# Nanobody variants against ribonuclease VapC

The target was the bacterial ribonuclease VapC, or possibly one domain of it. Its site was largely helical, with hydrophobic side chains bordered by arginines and polar loops. Every structure and effect described here was predicted, and none was measured.

Target sequence: MTYLLDSNVCIRLINNSSLVVTNRLASLQPEDIVISTITLLELYYGAYRSIQLERNLAILQRFFSQFNIIHLDSAAAVIAGRLRAELAASGTPIGPYDVQIAAIAMANNLILVTHNTREFGRVNGLQIEDWEEES

Starting nanobody: QVQLQESGGGLVQPGGSLRLSCAASGGILNGYIISWVRQAPGEGREWVSSITSGDGLIFYADSVKGRFTIARDNVKNTLYLLMDSLKSDDTAVYYCAKHGFLDDDWDNYHWGQGTQVTVSS

Predicted structure:
């Protein structure tokens, strides 16, 4: 099983702010986890606008070095275009970065790990796990 | 919830040394970033030093590099700030704080009560 982490799950891991997420990750091997370049984009944007730039860059470099990075390639881009059109037609759009993350997961048969199940649940064919679900 | 209590402040002459402690209770200091932040009278807060909880990366403000050392004792659940070569500019209330990655908003920090450091001849 290979898992794609969304940006918020990455932040929780960096902060060690969710025991459930941290323990779930500890039960897996590093090769079971991938992080998309969309998440890199979002977290580096946060770092470059932050007051403590040098600290936050070092933290991200250390964190991302532990995992495989996966890209929005052309196959994923085709899926992203389709998903965006389908969601617009049904009046239930999701954020443009979220569409790309979902498409990467679907193109590569990954399970998306997210707490944002309300929005990602709108995407047909997306496998989702919420490691912070309380039941 | 983690409670933070600073200690070790006091009056010291220029060139002197102090060791500040930040003891945590109600939880472990692991998790988040732990920082020393100081506030001189009539001034805003100034970040001094940080340590990351997982991998122990250490960072210092330029104003204290080479003079201050941050250290952590996980057995005692305590963070230290070793201050050498103190200057009058170092006079401030020193706080330890727990906060998140990318968090620049002081209101989101979990603060201790502070300890006074006074450097005076």
């Amino acid at each position: 099983m290979t898992y794609l982490l969304d940006s918020n799950v990455c932040i929780r891991l960096i902060n060690n702010s969710s025991l459930v997420v941290t323990n779930r990750l500890a039960s897996l091997q590093p090769e079971d986890i991938v992080i998309s370049t969309i998440t890199l984009l979002e977290l580096y944007y946060g770092a470059y606008r932050s007051i403590q730039l040098e600290r936050n860059l070092a933290i991200l470099q250390r964190f991302f070095s532990q995992f495989n990075i996966i890209h929005l390639d052309s196959a994923a881009a085709v899926i992203a275009g389709r998903l965006r059109a389908e969601l617009a037609a049904s009046g239930t759009p999701i954020g443009p970065y979220d569409v790309q993350i979902a498409a990467i997961a679907m193109a590569n048969n990954l399970i998306l790990v997210t707490h944002n199940t309300r929005e990602f649940g709108r995407v047909n064919g997306l496998q989702i796990e919420d490691w912070e679900e309380e039941s | 919830q983690v409670q933070l209590q600073e200690s070790g402040g006091g009056l010291v002459q220029p060139g002197g040394s102090l060791r500040l402690s930040c003891a945590a209770s109600g939880g472990i200091l692991n998790g988040y970033i732990i920082s020393w932040v100081r506030q001189a009278p009539g001034e805003g807060r100034e970040w001094v030093s940080s340590i990351t909880s997982g991998d122990g990366l250490i960072f210092y403000a330029d104003s204290v590099k080479g003079r201050f050392t941050i250290a952590r004792d996980n057995v005692k659940n305590t963070l230290y700030l070793l201050m050498d070569s103190l200057k009058s500019d170092d006079t401030a209330v020193y706080y330890c704080a727990k906060h998140g990655f990318l968090d620049d908003d002081w209101d989101n920090y979990h603060w201790g009560q502070g300890t006074q450091v006074t450097v005076s001849s």

Numbering is sequential along each chain, not by an antibody scheme. Target residues are labelled VapC, and all others belong to the nanobody.

In the starting model, CDR1 met VapC Asn15 and Ser17, while CDR2 lay along the helix carrying VapC Arg55, Ile59 and Arg62. CDR3 reached from VapC Ile14 and Leu60 to the loop around VapC Ile51.

## CDR2 and the flank of CDR3

The first variant was G54R/D55S/I58T, in CDR2. Asp55 had formed a salt bridge with VapC Arg62, while Gly54 and Ile58 had no lasting contacts. Predicted binding was enhanced, and this became the parent sequence. Arg54 lay against VapC Leu13, Asn16 and Thr22, hydrogen-bonding to VapC Gln66 and the VapC Leu13 backbone. Ser55 grazed VapC Gln66, and Thr58 made a backbone hydrogen bond to VapC Arg62. Arginine's reach plausibly helped, although no replacement was isolated.

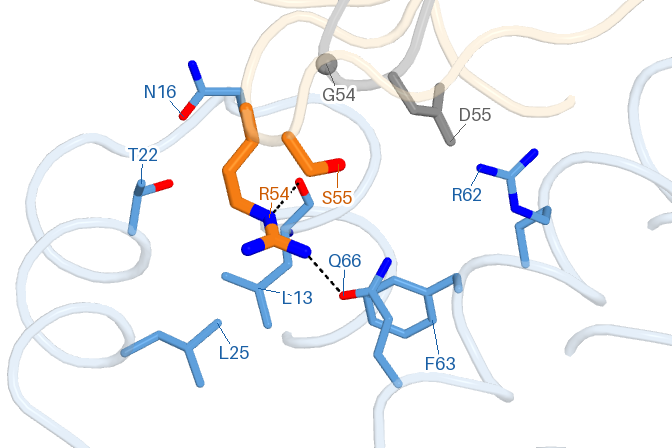
G54R and D55S are shown near VapC Leu13, Arg62 and Gln66, with old side chains gray, new ones orange and target residues blue. Throughout, dashed lines are the polar contacts of just the one model drawn; the description keeps to bonds found in a majority of the models.

R54Q/D104S/Y109V altered that arginine and two CDR3 residues. Asp104 had hydrogen-bonded to the backbone of VapC Ile51 and Gln52, and Tyr109 to VapC Arg55. Modeling suggested that the nanobody lost much of its affinity. No reliable pose emerged, so the loss of these polar contacts was only a possible cause.

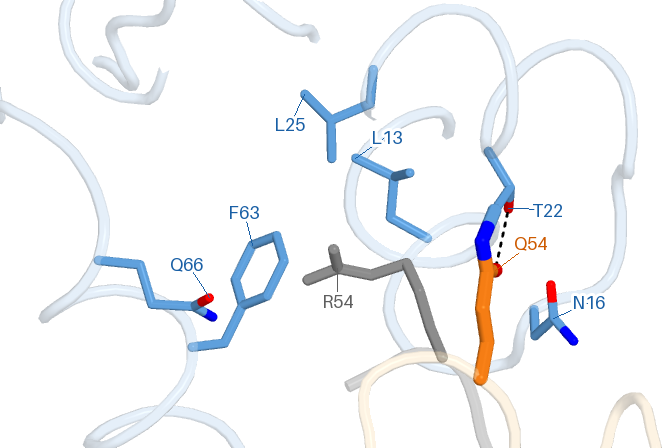
R54Q is shown near VapC Leu13, Asn16 and Gln66.

F59M/D104N/Y109F changed the same CDR3 pair more gently, along with CDR2 Phe59, which had rested on VapC Ala58, Ile59 and Arg62. In predicted binding, the parent sequence held a large advantage. The variant could not be placed with confidence. Together, these conservative-looking replacements removed a ring, a charge and a hydroxyl, any of which might have mattered.

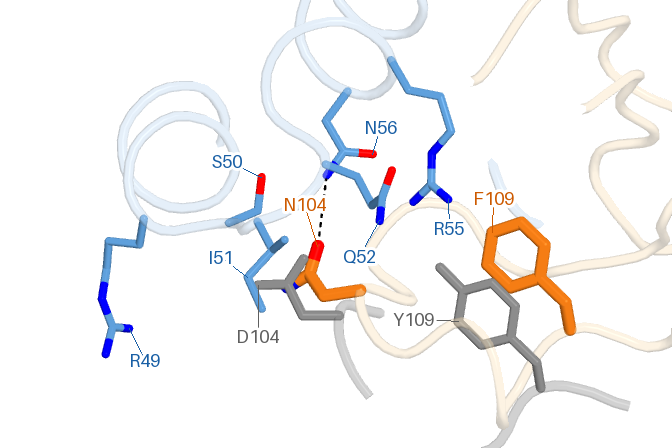
D104N and Y109F are shown with VapC Ile51, Gln52 and Arg55.

## The helical face and its rim

G100S added a small side chain in CDR3, where glycine had only brushed VapC Asn15 and Arg55. It seemed to hurt modeled binding. Serine made the same faint contacts, which left the decline unexplained.

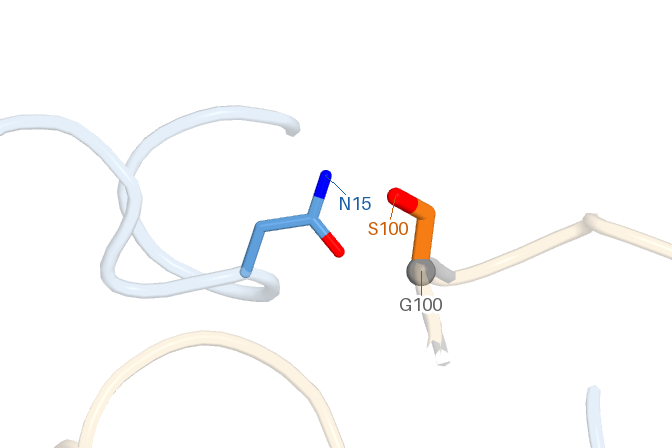
G100S is shown beside VapC Asn15.

T58W replaced the CDR2 threonine whose backbone had bonded to VapC Arg62. When it was introduced, the predicted complex was far weaker, and its geometry was uncertain. A backbone bond needs no particular side chain, so the bulky indole may instead have disturbed the shape of CDR2.

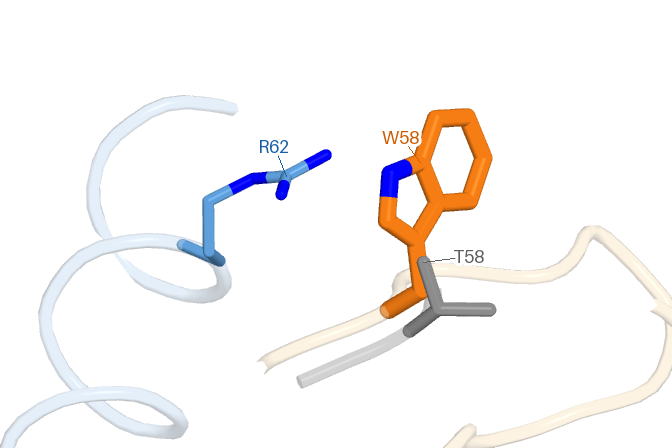
T58W is shown beside VapC Arg62.

F101Y was examined next, adding a hydroxyl to the CDR3 ring that had nestled among VapC Ile14, Asn56, Ile59 and Leu60. Computed binding was greatly diminished. There was no trustworthy pose to inspect, but a largely hydrophobic pocket would probably offer a hydroxyl little room and poor compensation for leaving water.

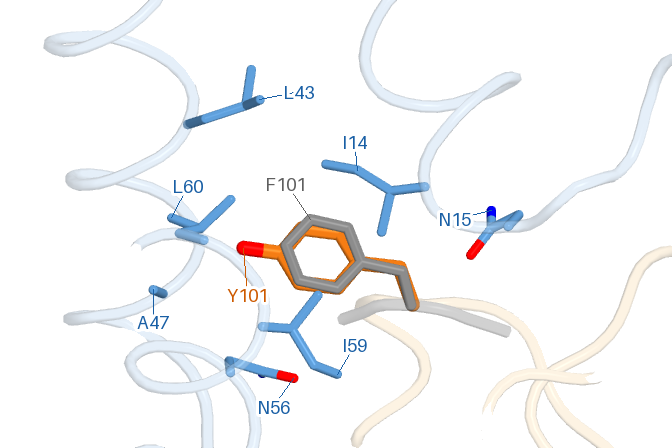
F101Y is shown among VapC Ile14, Ile59 and Leu60.

N30S/R54G/G100P touched all three CDRs. Asn30 had skimmed VapC Asn16, Arg54 had spanned VapC Leu13 and Gln66, and Gly100 had lain near VapC Asn15 and Arg55. Modeling suggested a loss of affinity. Ser30 made no stable contact, Gly54 only grazed VapC Asn16, and Pro100 stayed marginally close to VapC Asn15. Tyr32 also left VapC Ser17. Losing the arginine's contacts was a likely contributor, although proline could also have strained CDR3.

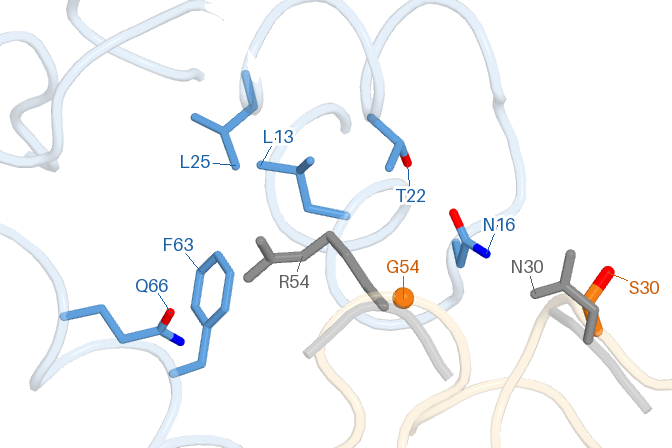
R54G and N30S are shown with VapC Leu13, Asn16 and Gln66.

## The CDRs across the site

I33K/S50E/D104N introduced charges in CDR1 and CDR2 and neutralized the aspartate beside VapC Ile51. Ile33 had lightly touched VapC Ile14, Asn15 and Ile59, and Ser50 had just reached VapC Arg55. The predicted advantage went firmly to the parent sequence. No dependable arrangement was found, but burying new charges may have been costly.

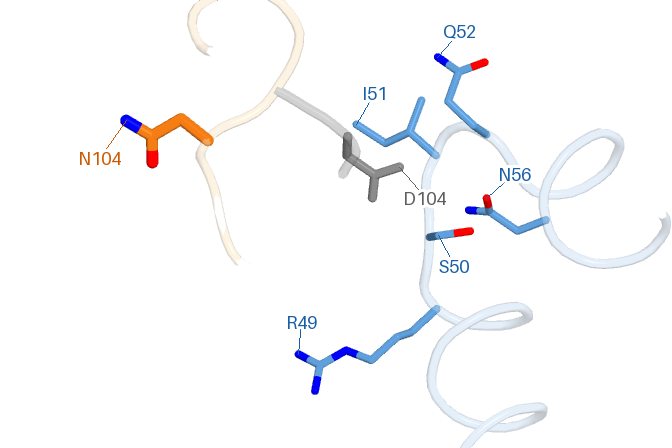
D104N is overlaid on the parent pose near VapC Ser50, Ile51 and Gln52.

Y32F/S50R/L102P changed Ser50 again, plus Tyr32, which had lain against VapC Asn15 and Ser17, and Leu102, which had covered VapC Gly46, Ala47 and Asn56. The combination hurt computed binding badly and left the new contacts unresolved. Arginine might have repelled VapC Arg55, or proline might have distorted CDR3.

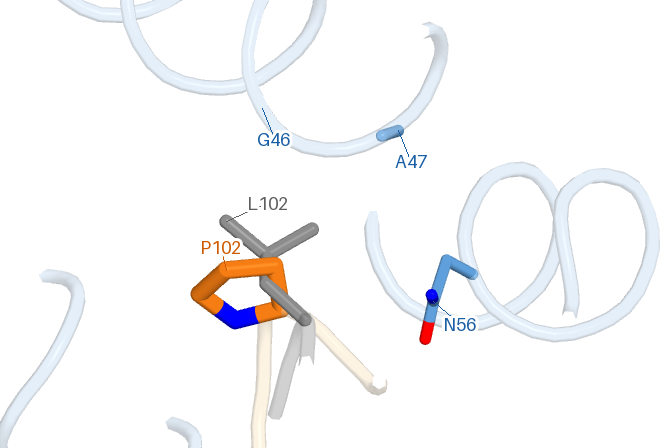
L102P is shown with VapC Gly46, Ala47 and Asn56.

S53N/R54K/F101Y combined the pocket tyrosine with two CDR2 replacements. Ser53 had brushed VapC Asn15 and Asn16, and Arg54 had bonded to VapC Leu13 and Gln66. With these changes, the modeled complex was much weaker and had no credible pose. F101Y alone had caused a large loss, so little could be inferred about the other two.

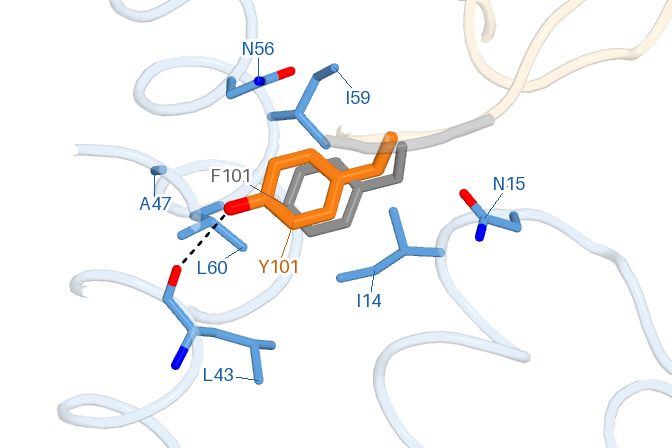
F101Y is shown near VapC Ile14, Asn56 and Leu60.

L57T/F59E/D104H was then examined. Leu57 had leaned on VapC Arg62, Phe59 on the same helix, and Asp104 on VapC Ser50 and Ile51. Expected binding fell sharply, and the interface could not be defined. Trading two hydrophobic side chains for polar ones plausibly weakened packing along the helix, though the histidine's share was unknown.

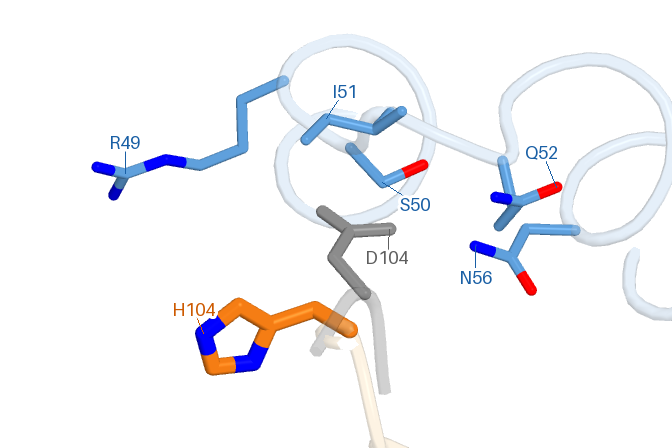
D104H is overlaid on the parent pose near VapC Ser50, Ile51 and Gln52.

## The edges of the site and the pocket

S55D restored the starting aspartate in CDR2, where serine had scarcely reached VapC Gln66. Modeling suggested that the nanobody gained affinity, and the variant became the parent sequence. Asp55 rested against VapC Arg62 and hydrogen-bonded to VapC Gln66, so its negative charge probably suited this edge. Among other shifts, Ser50 bonded to VapC Arg55 and Thr52 met VapC Ile59, while Arg54 lost its packing against VapC Leu13.

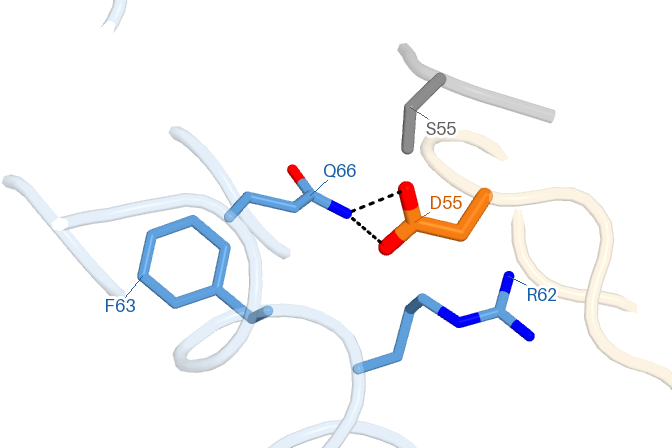
S55D is shown with VapC Arg62, Phe63 and Gln66.

G31S/G100S/D104W replaced two glycines that had hovered near VapC Asn15 and the aspartate bonded to the VapC Ile51 backbone. The predicted advantage went to the variant, which was carried forward. Trp104 spread over VapC Gly46, Arg49 and Ser50 and hydrogen-bonded to the VapC Gly46 backbone. Ser100 bonded to VapC Asn15, while Ser31 remained peripheral. Phe101 added packing against VapC Ile11, although Asp55 lost the packing and hydrogen bond it had just gained. The broad indole was a plausible contributor. Because G100S alone had been unfavorable, its effect either depended on context or was outweighed here.

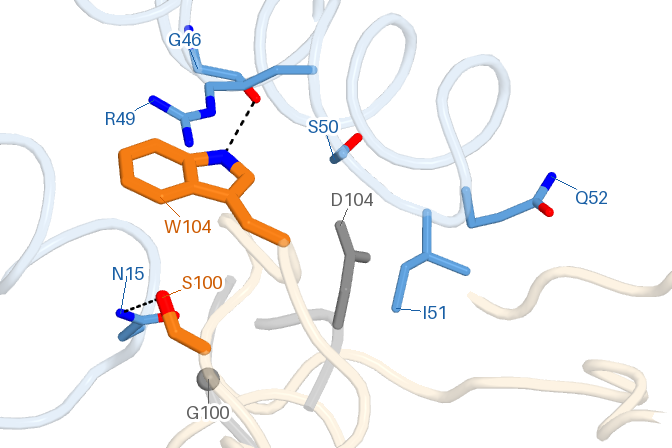
D104W and G100S are shown with VapC Asn15, Gly46, Arg49 and Ser50.

F101M put a flexible chain in place of the ring seated among VapC Ile11, Ile14, Ile59 and Leu60. It hurt predicted binding severely, and no convincing pose remained. Taken with F101Y, this suggested that the pocket required phenylalanine's shape as well as its hydrophobicity.

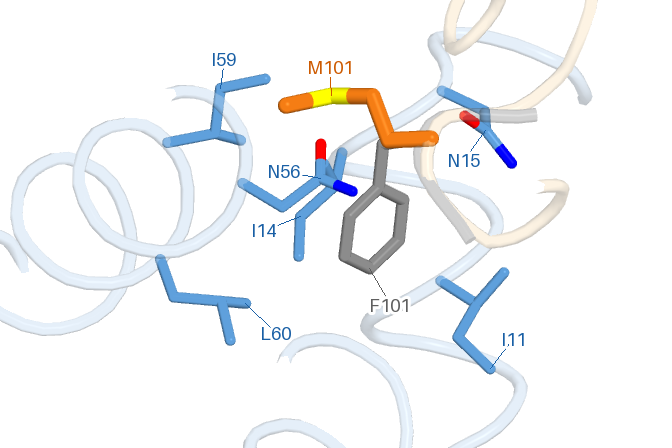
F101M is overlaid on the parent pose among VapC Ile11, Ile14, Ile59 and Leu60.

R54I/W104D/W106P altered both edges. Arg54 had by then contacted VapC Ile14, Phe63 and Gln66, Trp104 had covered VapC Gly46, Arg49 and Ser50, and Trp106 had rested on VapC Ile51. When these replacements were introduced, the computed complex was weaker. Ile54 met VapC Ile59, Arg62 and Phe63 without a hydrogen bond, Asp104 returned to VapC Ser50 and Ile51, and Pro106 had no persistent contact. The loss of two aromatic surfaces and the arginine's bond may have outweighed the new packing.

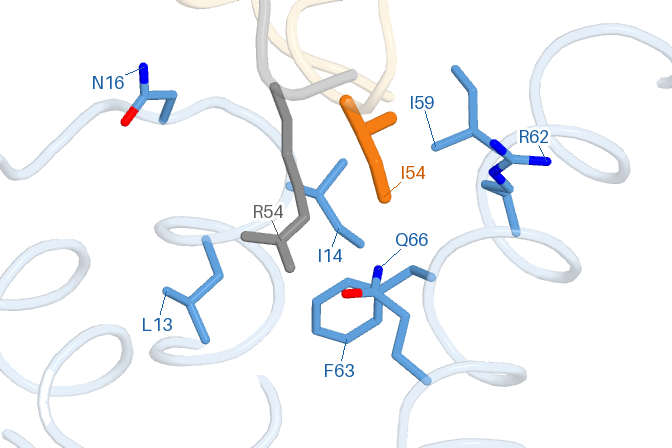
R54I is shown with VapC Ile59, Arg62, Phe63 and Gln66.

## The whole interface

The best design carried G31S/G54R/I58T/G100S/D104W relative to the start. It was predicted to bind far better than the starting nanobody, and its interface was modeled with confidence.

Final sequence: QVQLQESGGGLVQPGGSLRLSCAASGGILNSYIISWVRQAPGEGREWVSSITSRDGLTFYADSVKGRFTIARDNVKNTLYLLMDSLKSDDTAVYYCAKHSFLDWDWDNYHWGQGTQVTVSS

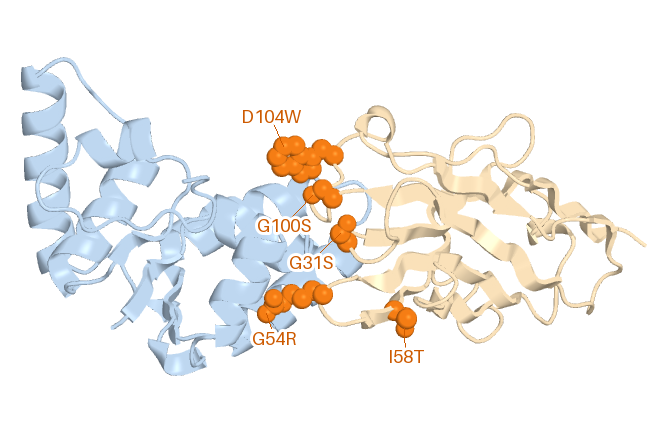
The final complex is shown with VapC pale blue, the nanobody pale orange and side chains that differ from the start as orange spheres.

The predictions favored a hydrophobic center, most clearly Phe101 among VapC Ile11, Ile14, Ile59 and Leu60, supported by Leu102 and Phe59. Acidic residues suited the bordering arginines: Asp55 outperformed serine beside VapC Arg62, and Asp103, though never varied, formed a salt bridge with VapC Arg55. At the edges, the models preferred a long hydrogen-bond donor, Arg54, and broad aromatic side chains, Trp104 and Trp106, although that evidence came only from combined replacements. Tyr32 and Ser100 supplied hydrogen bonds to VapC Asn15.

The predictions argued against tyrosine or methionine at nanobody position 101, tryptophan at 58, and G100S on its own. Less directly, they disfavored new charges at positions 33, 50 and 59 and prolines in CDR3.